Researcher: The target is a putative pterin-4-alpha-carbinolamine dehydratase from the Parcubacteria group: MRKAEIVYTVAMAKHCIPCEISAASMLAKEISFRLPALPGWRAENNHHLIKDFKFSDFKSALEFVNKVGSLAEEEGHHPDIELAWGKVTIKLFTHSISGLSENDFLMAEFIEALANKN

The starting design is a 79-residue minibinder: GLTPAEKEIQKVEAERKDYVAKFMAKQRALVKKVVDAGKKDAKKLRKEIRALQKTYRAQINEFNAELAALEALNVILRQ

Here is the predicted structure of the unmutated complex.
């Protein structure tokens, strides 16, 4: 209700911007047919993509985090990153719509490409 | 048996699945090029990705609109 009012106000101010209600976040059906192309990724509550990446030690995990960080700055889309010894957890969603957009799936593809470049 | 609408739904769903697979393959190839490219080439490739995504969204909307119409018809046929 109040979110819909805010979205309506922004749309009116921006001229010709589609209503957030109709296209803000990716629907469950589309997530279900996009997700198989991202092996090891899962979608939690149709809200975020998440994957754990395993490494032999903390140093290797930290190096991956730094590569993902540089990519995020270039793309202008920033994941949540959890770093632990030998593990990095990447979570992706679009904050402004509290859900998944094309940007999240694209970023996951980039992260997979970085992980496999070595 | 399947209604005529249900048969068409199956066909359109198969077409959408094939289209999505082709889109994902194209996007993945461009993503790999971006990761391998220098900064100037990467900017051009990102623009190509965004153009591909725009075409994808329009086509998916068309598939989904067609499926919605067929589902509505099928409700009538199943009565």
């Amino acid at each position: 209700m109040r979110k819909a009012e805010i979205v309506y106000t922004v749309a009116m101010a921006k001229h010709c911007i589609p209503c957030e209600i109709s296209a803000a976040s990716m629907l469950a059906k589309e997530i279900s047919f996009r997700l198989p192309a991202l092996p090891g990724w899962r979608a939690e509550n149709n809200h975020h993509l998440i994957k754990d990446f395993k490494f032999s030690d903390f140093k290797s995990a930290l190096e991956f985090v730094n590569k993902v960080g540089s990519l995020a700055e270039e793309e202008g889309h920033h994941p949540d990153i959890e770093l632990a010894w030998g593990k990095v957890t990447i979570k992706l969603f679009t904050h402004s719509i509290s859900g998944l957009s094309e940007n999240d799936f694209l970023m996951a593809e980039f992260i997979e490409a970085l992980a496999n470049k070595n | 048996g399947l209604t005529p609408a249900e048969k068409e739904i199956q066909k359109v769903e198969a077409e959408r699945k094939d289209y999505v697979a082709k889109f994902m393959a194209k996007q993945r190839a461009l993503v790999k090029k971006v990761v391998d490219a220098g900064k100037k080439d990467a900017k051009k490739l990102r623009k190509e990705i965004r153009a591909l995504q725009k075409t994808y969204r329009a086509q998916i909307n068309e598939f989904n609109a067609e499926l919605a119409a067929l589902e509505a018809l099928n409700v009538i046929l199943r009565q």

How does it sit?

Modeller: Every structure and every gain, loss or tie described here is a computational estimate, not a measurement. The binder lays two helices against the target. The first covers target Phe33, Ala37, Leu106, Phe110 and Ala113. The second adds salt bridges to target Glu30, Glu74, Glu75 and Glu102. Each design changes the parent sequence, meaning the best binder so far, and replaces it only by doing better.

Researcher: Binder Arg46 forms salt bridges with target Glu74 and Glu75. Is Arg46Gln likely to strengthen binding?

Modeller: No, it is predicted to weaken it. Glutamine keeps a hydrogen bond to target Glu75 but gives up both salt bridges. Lost charge pairing may contribute, though one substitution cannot establish that.

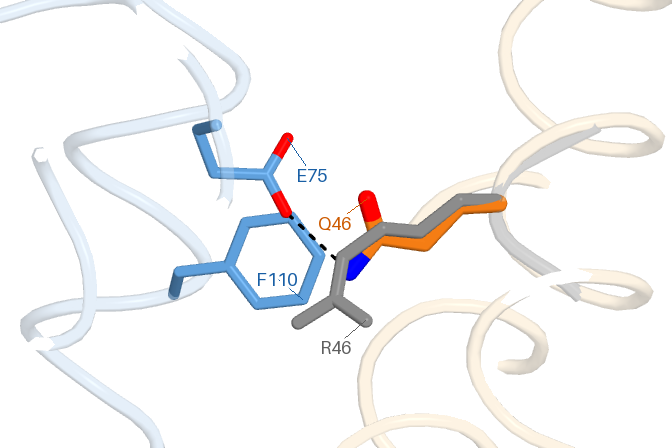
Arg46Gln near target Glu75 and Phe110, with the old side chain gray, the new one orange and target residues blue. Here and below, any dashes link polar atoms that lie close in one sampled model; a bond that most other predictions lack is treated as absent in the text.

Researcher: Binder Val31 rests on target Glu109 and Phe110, and binder Val34 on that same phenylalanine. Does Val31Gln with Val34Ile weaken or strengthen the grip?

Modeller: It weakens the predicted grip greatly. No reliable pose emerges, so the new contacts are unknown. Larger side chains may crowd target Phe110, but neither change can be blamed individually.

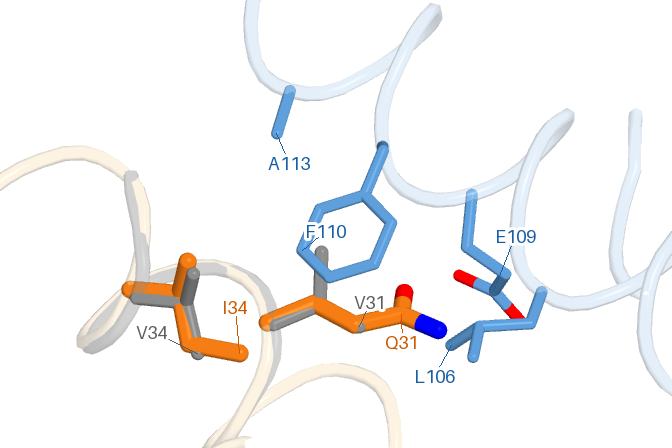
Val31Gln and Val34Ile laid onto the parent's pose, near target Glu109 and Phe110.

Researcher: Binder Val20 lies against target Phe33, and binder Arg50 hydrogen-bonds to target Asn103. How would you categorise Val20Ile with Arg50Gln?

Modeller: Affinity-neutral, by prediction. Isoleucine touches target Phe33 and Arg34, while glutamine finds no lasting partner. Either both changes matter little, or added packing offsets the lost hydrogen bond.

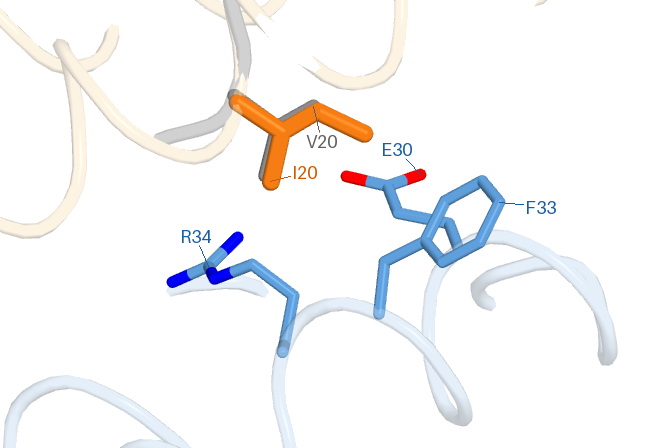
Val20Ile with target Glu30, Phe33 and Arg34.

Researcher: Binder Gln27 touches target Leu106. Binder Val35 meets target Phe110, Ala113 and Lys117, and its backbone hydrogen-bonds to that lysine. Is Gln27Glu with Val35Ile likely to strengthen binding?

Modeller: No, the prediction is weaker binding. Glutamate gains a salt bridge to target Arg34 but sits near target Glu109, which loses its bridge to binder Arg28. Isoleucine retains only target Ala113. Charge repulsion, poorer packing or both could be responsible.

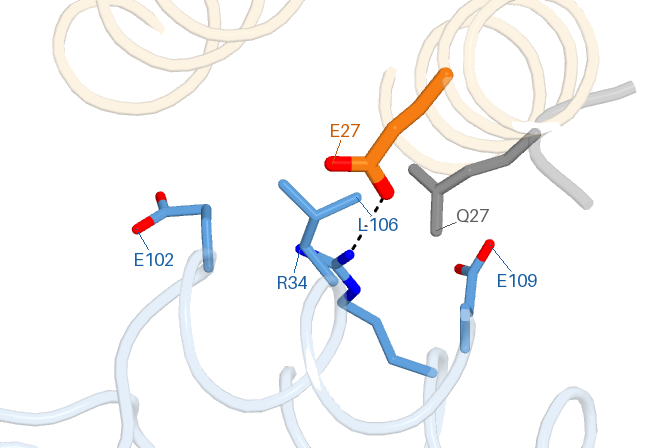
Gln27Glu among target Arg34, Leu106 and Glu109.

Researcher: Binder Val31 contacts target Glu109 and Phe110, while binder Glu48 has no steady partner on the target. What does Val31Ala with Glu48Lys do to the grip?

Modeller: It strengthens the modelled grip, and this design becomes the parent sequence. Alanine keeps both contacts, and Lys48 stays off the target. Binder Val35 trades packing on target Lys117 for Leu114, and binder Asp36 pairs with that lysine. Closer seating or a more favorable overall charge could help, but the two changes share the credit.

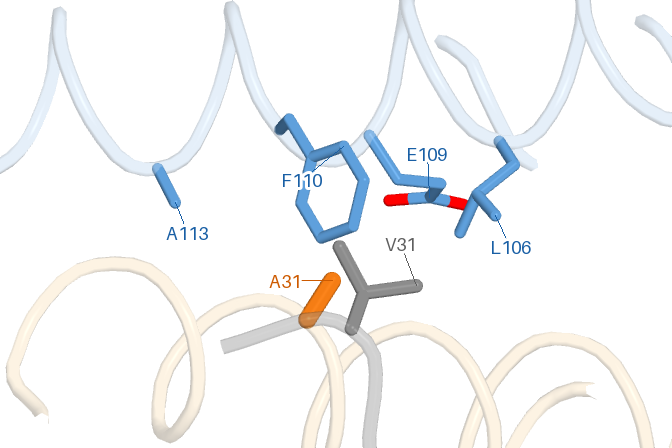
Val31Ala with target Glu109 and Phe110.

Researcher: Binder Arg16 leans on target Phe33, close to the positive charge of target Lys29. Which category fits Arg16Met?

Modeller: Affinity-enhancing, by a large predicted margin, so it joins the parent sequence. Methionine packs against target Glu30 and Phe33, and binder Glu13 now forms a salt bridge with target Lys29, although the bridge from binder Asp36 goes. Methionine probably removes repulsion while keeping a long, flexible side chain against the aromatic ring.

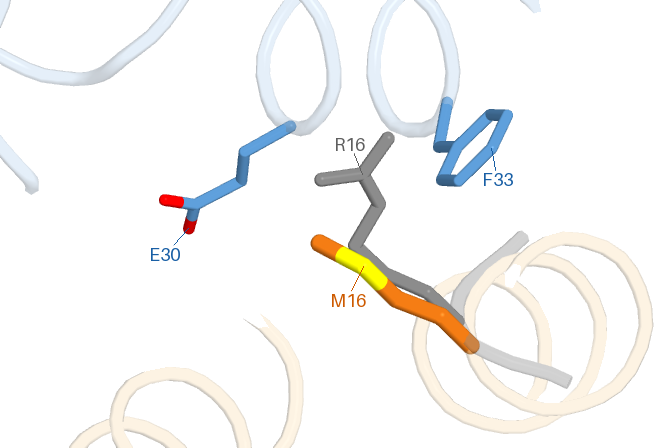
Arg16Met with target Glu30 and Phe33.

Researcher: Binder Val35 now nestles among target Phe110, Ala113 and Leu114, with its backbone bonded to target Lys117. Is Val35Tyr likely to strengthen binding?

Modeller: No, it is expected to weaken it. Tyrosine touches target Ala113 and Lys117 but loses Phe110, Leu114 and the backbone hydrogen bond. Isoleucine also lost contact with Phe110, suggesting that this hollow suits something as compact as valine.

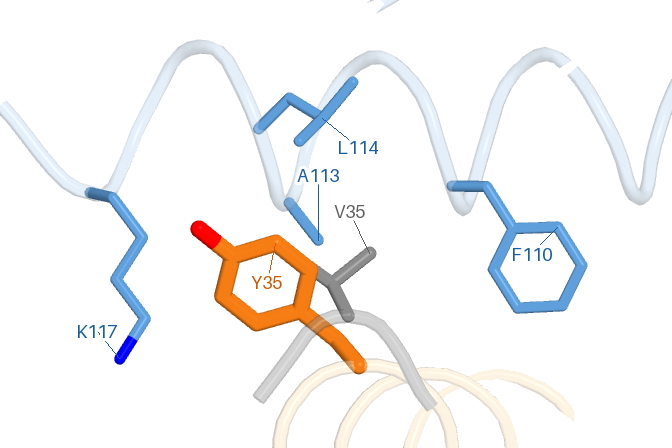
Val35Tyr with target Phe110, Ala113, Leu114 and Lys117.

Researcher: Binder Ile76, late in the second helix, makes no consistent target contact. Does Ile76Phe weaken or strengthen the grip?

Modeller: Neither, the predicted grip is essentially unchanged. Phenylalanine finds no steady contact either, so its larger surface presumably goes unused.

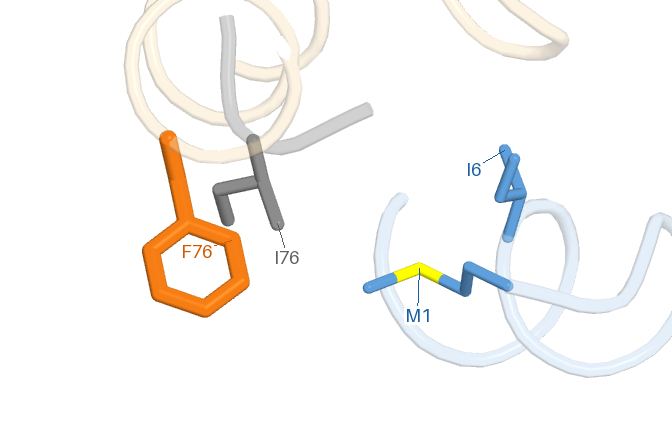
Ile76Phe with target Met1 and Ile6.

Researcher: Binder Ala31 sits against target Glu109 and Phe110. How would you categorise Ala31Lys?

Modeller: Affinity-reducing, in the prediction. Lysine touches target Leu106 instead, and the pose shifts. Binder Phe23 loses target Arg34, and binder Met24 loses target Ala37 and Leu38. The long, charged side chain probably cannot fit without displacing the helix.

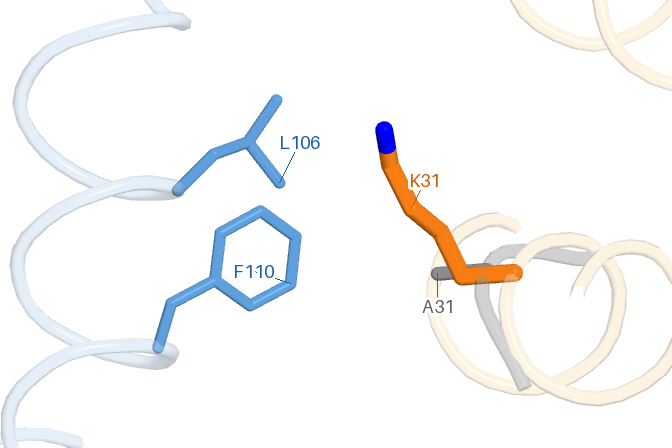
Ala31Lys with target Leu106 and Phe110.

Researcher: Binder Phe23 packs against target Arg34 and Glu102, and binder Asp36 only grazes target Lys117. Is Phe23His with Asp36Asn likely to strengthen binding?

Modeller: No, it is predicted to be neutral. Histidine only brushes those two target residues, and asparagine stays marginal. Neither original side chain seems essential.

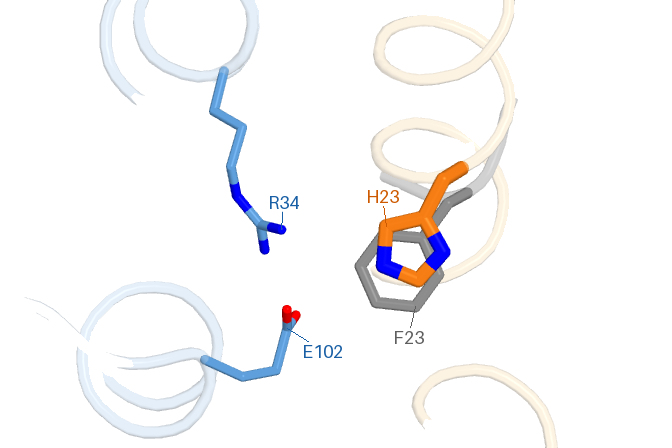
Phe23His with target Arg34 and Glu102.

Researcher: Binder Ala69 just reaches target Val10. What does Ala69Val do to the grip?

Modeller: The computed grip stays about the same. Valine's contact is equally faint, so it probably buries little extra surface.

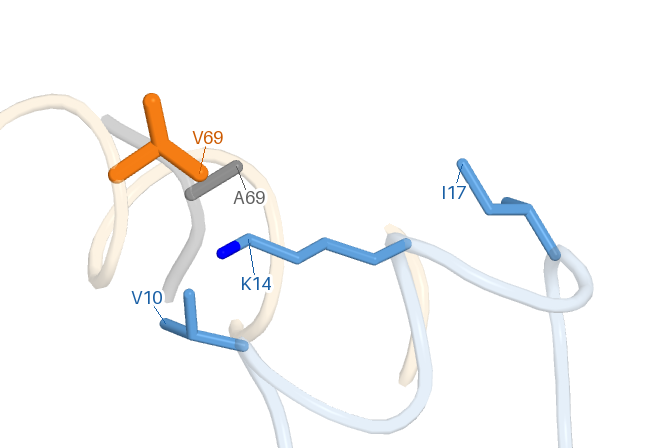
Ala69Val with target Val10, Lys14 and Ile17.

Researcher: Binder Ala31 meets target Glu109 and Phe110, and binder Ala68 has no regular target contact. Which category fits Ala31Lys with Ala68Leu?

Modeller: Strongly affinity-reducing, by prediction. Lysine touches target Leu106 and now forms a salt bridge with target Glu109, yet the pose shifts again and binder Phe23 and Met24 lose the same contacts. A salt bridge apparently cannot rescue a poor fit. Leu68 stays off the target, and the contacts do not explain why the pair fares worse than lysine alone.

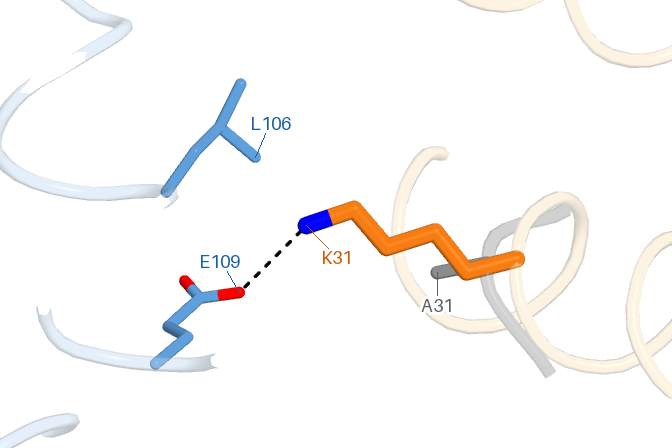
Ala31Lys with target Leu106 and Glu109.

Researcher: Binder Arg46 still pairs with target Glu74 and Glu75. Is Arg46Asn likely to strengthen binding?

Modeller: No, it is expected to be neutral. Like glutamine, asparagine keeps only a hydrogen bond to target Glu75, so lost charge alone cannot explain the earlier drop. A salt bridge appearing between binder Glu62 and target Lys14 may compensate, and the parent sequence also differs now.

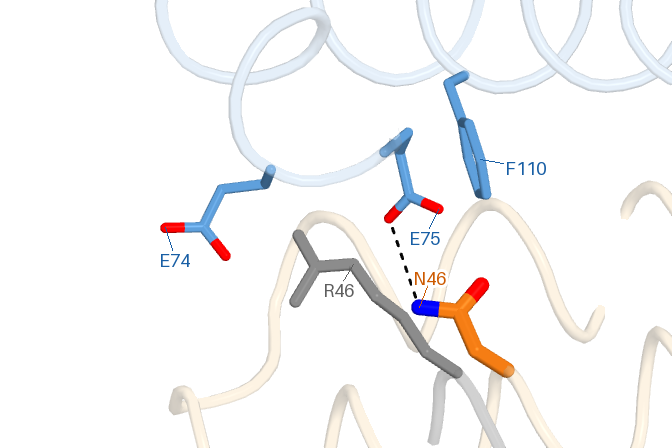
Arg46Asn with target Glu74 and Glu75.

Researcher: Binder Glu13 forms a salt bridge with target Lys29, and binder Gln27 rests on target Leu106. Does Glu13Phe with Gln27Asn weaken or strengthen the grip?

Modeller: It weakens the modelled grip. Phenylalanine lies against target Lys29 and Phe33 but cannot pair charges, while the shorter asparagine hardly reaches target Leu106 and Glu109. Either loss could account for the result.

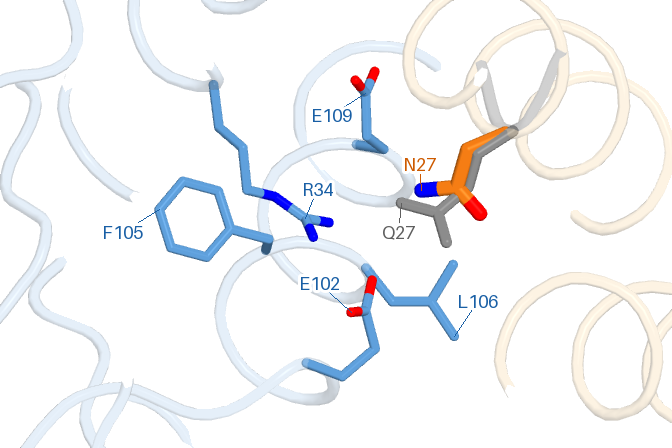
Gln27Asn with target Leu106 and Glu109.

Researcher: Binder Ala31 contacts target Glu109 and Phe110, while binder Ile76 has no stable partner on the target. How would you categorise Ala31Val with Ile76Leu?

Modeller: Affinity-neutral, as computed. Valine keeps both contacts, and leucine stays off the target. Position 31 therefore seems to accept either small hydrophobic residue, which cautions against crediting the earlier gain to alanine alone.

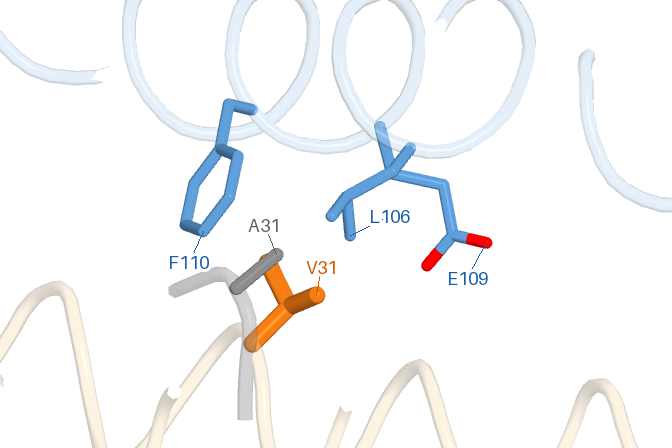
Ala31Val with target Leu106, Glu109 and Phe110.

Researcher: Binder Asp36 skims target Lys117, and binder Ile76 holds no target contact. Is Asp36Gly with Ile76Ser likely to strengthen binding?

Modeller: No, the prediction is neutral. Glycine remains at the fringe of that lysine, and serine gains no partner. Both positions appear to contribute little to the interface.

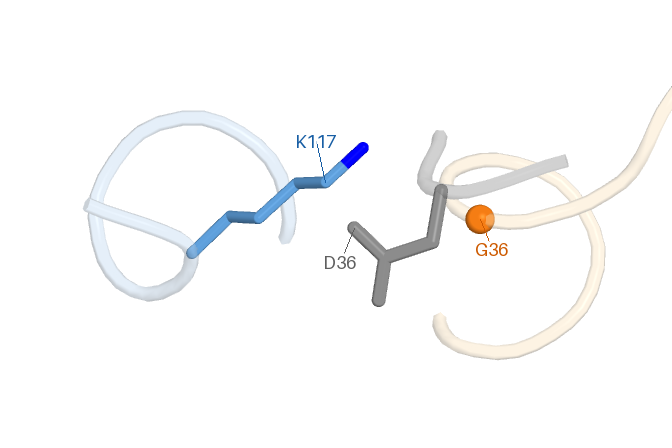
Asp36Gly with target Lys117.

Researcher: Binder Met16 packs against target Glu30 and Phe33. What does Met16Pro do to the grip?

Modeller: It weakens the predicted grip. Proline keeps only target Phe33, and binder Glu13 and Leu67 stop packing against target Lys29. Proline has less reach and lacks the backbone amide hydrogen a helix needs, so removing charge here probably helps most with a side chain that also fits.

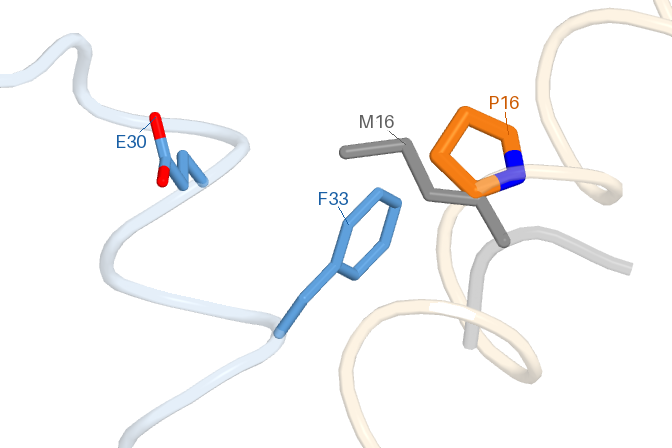
Met16Pro with target Glu30 and Phe33.

Researcher: Which design is best overall?

Modeller: The one carrying Arg16Met, Val31Ala and Glu48Lys. It is predicted to bind far better than the start, with a confidently modelled interface. Its sequence is: GLTPAEKEIQKVEAEMKDYVAKFMAKQRALAKKVVDAGKKDAKKLRKKIRALQKTYRAQINEFNAELAALEALNVILRQ

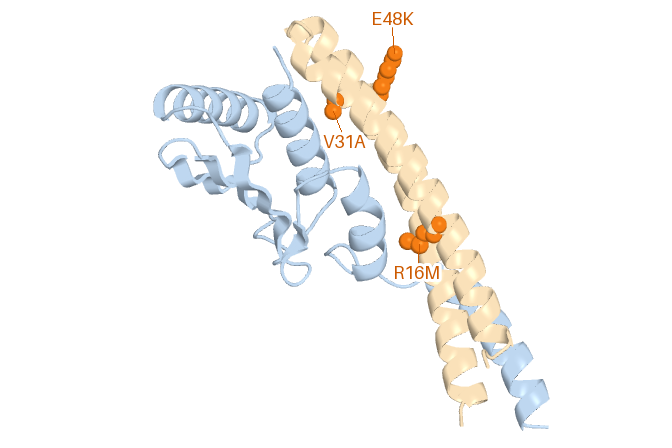
The whole final complex, with the target pale blue, the binder pale orange and the side chains that differ from the start as orange spheres.

Researcher: What does this target want from a binder?

Modeller: The predictions favor a first helix that fits closely against two hydrophobic patches. At target Phe33, they favor an uncharged, flexible, helix-compatible residue such as methionine at binder position 16, with binder Val20 alongside and binder Glu13 pairing with target Lys29. Around target Phe110, they favor compact side chains: alanine or valine at binder position 31 and valine at 35.

Between the patches, binder Met24 covers target Ala37 and Leu38, and binder Gln27 rests on target Leu106. On the second helix, binder Tyr56 and Arg57 supply polar contacts around target Glu30, though neither is varied here. Binder position 46 accepts arginine or asparagine, and positions 36, 69 and 76 seem tolerant.

The predictions disfavor arginine or proline at binder position 16, lysine at 31, tyrosine at 35, and new salt bridges that come at the cost of close packing.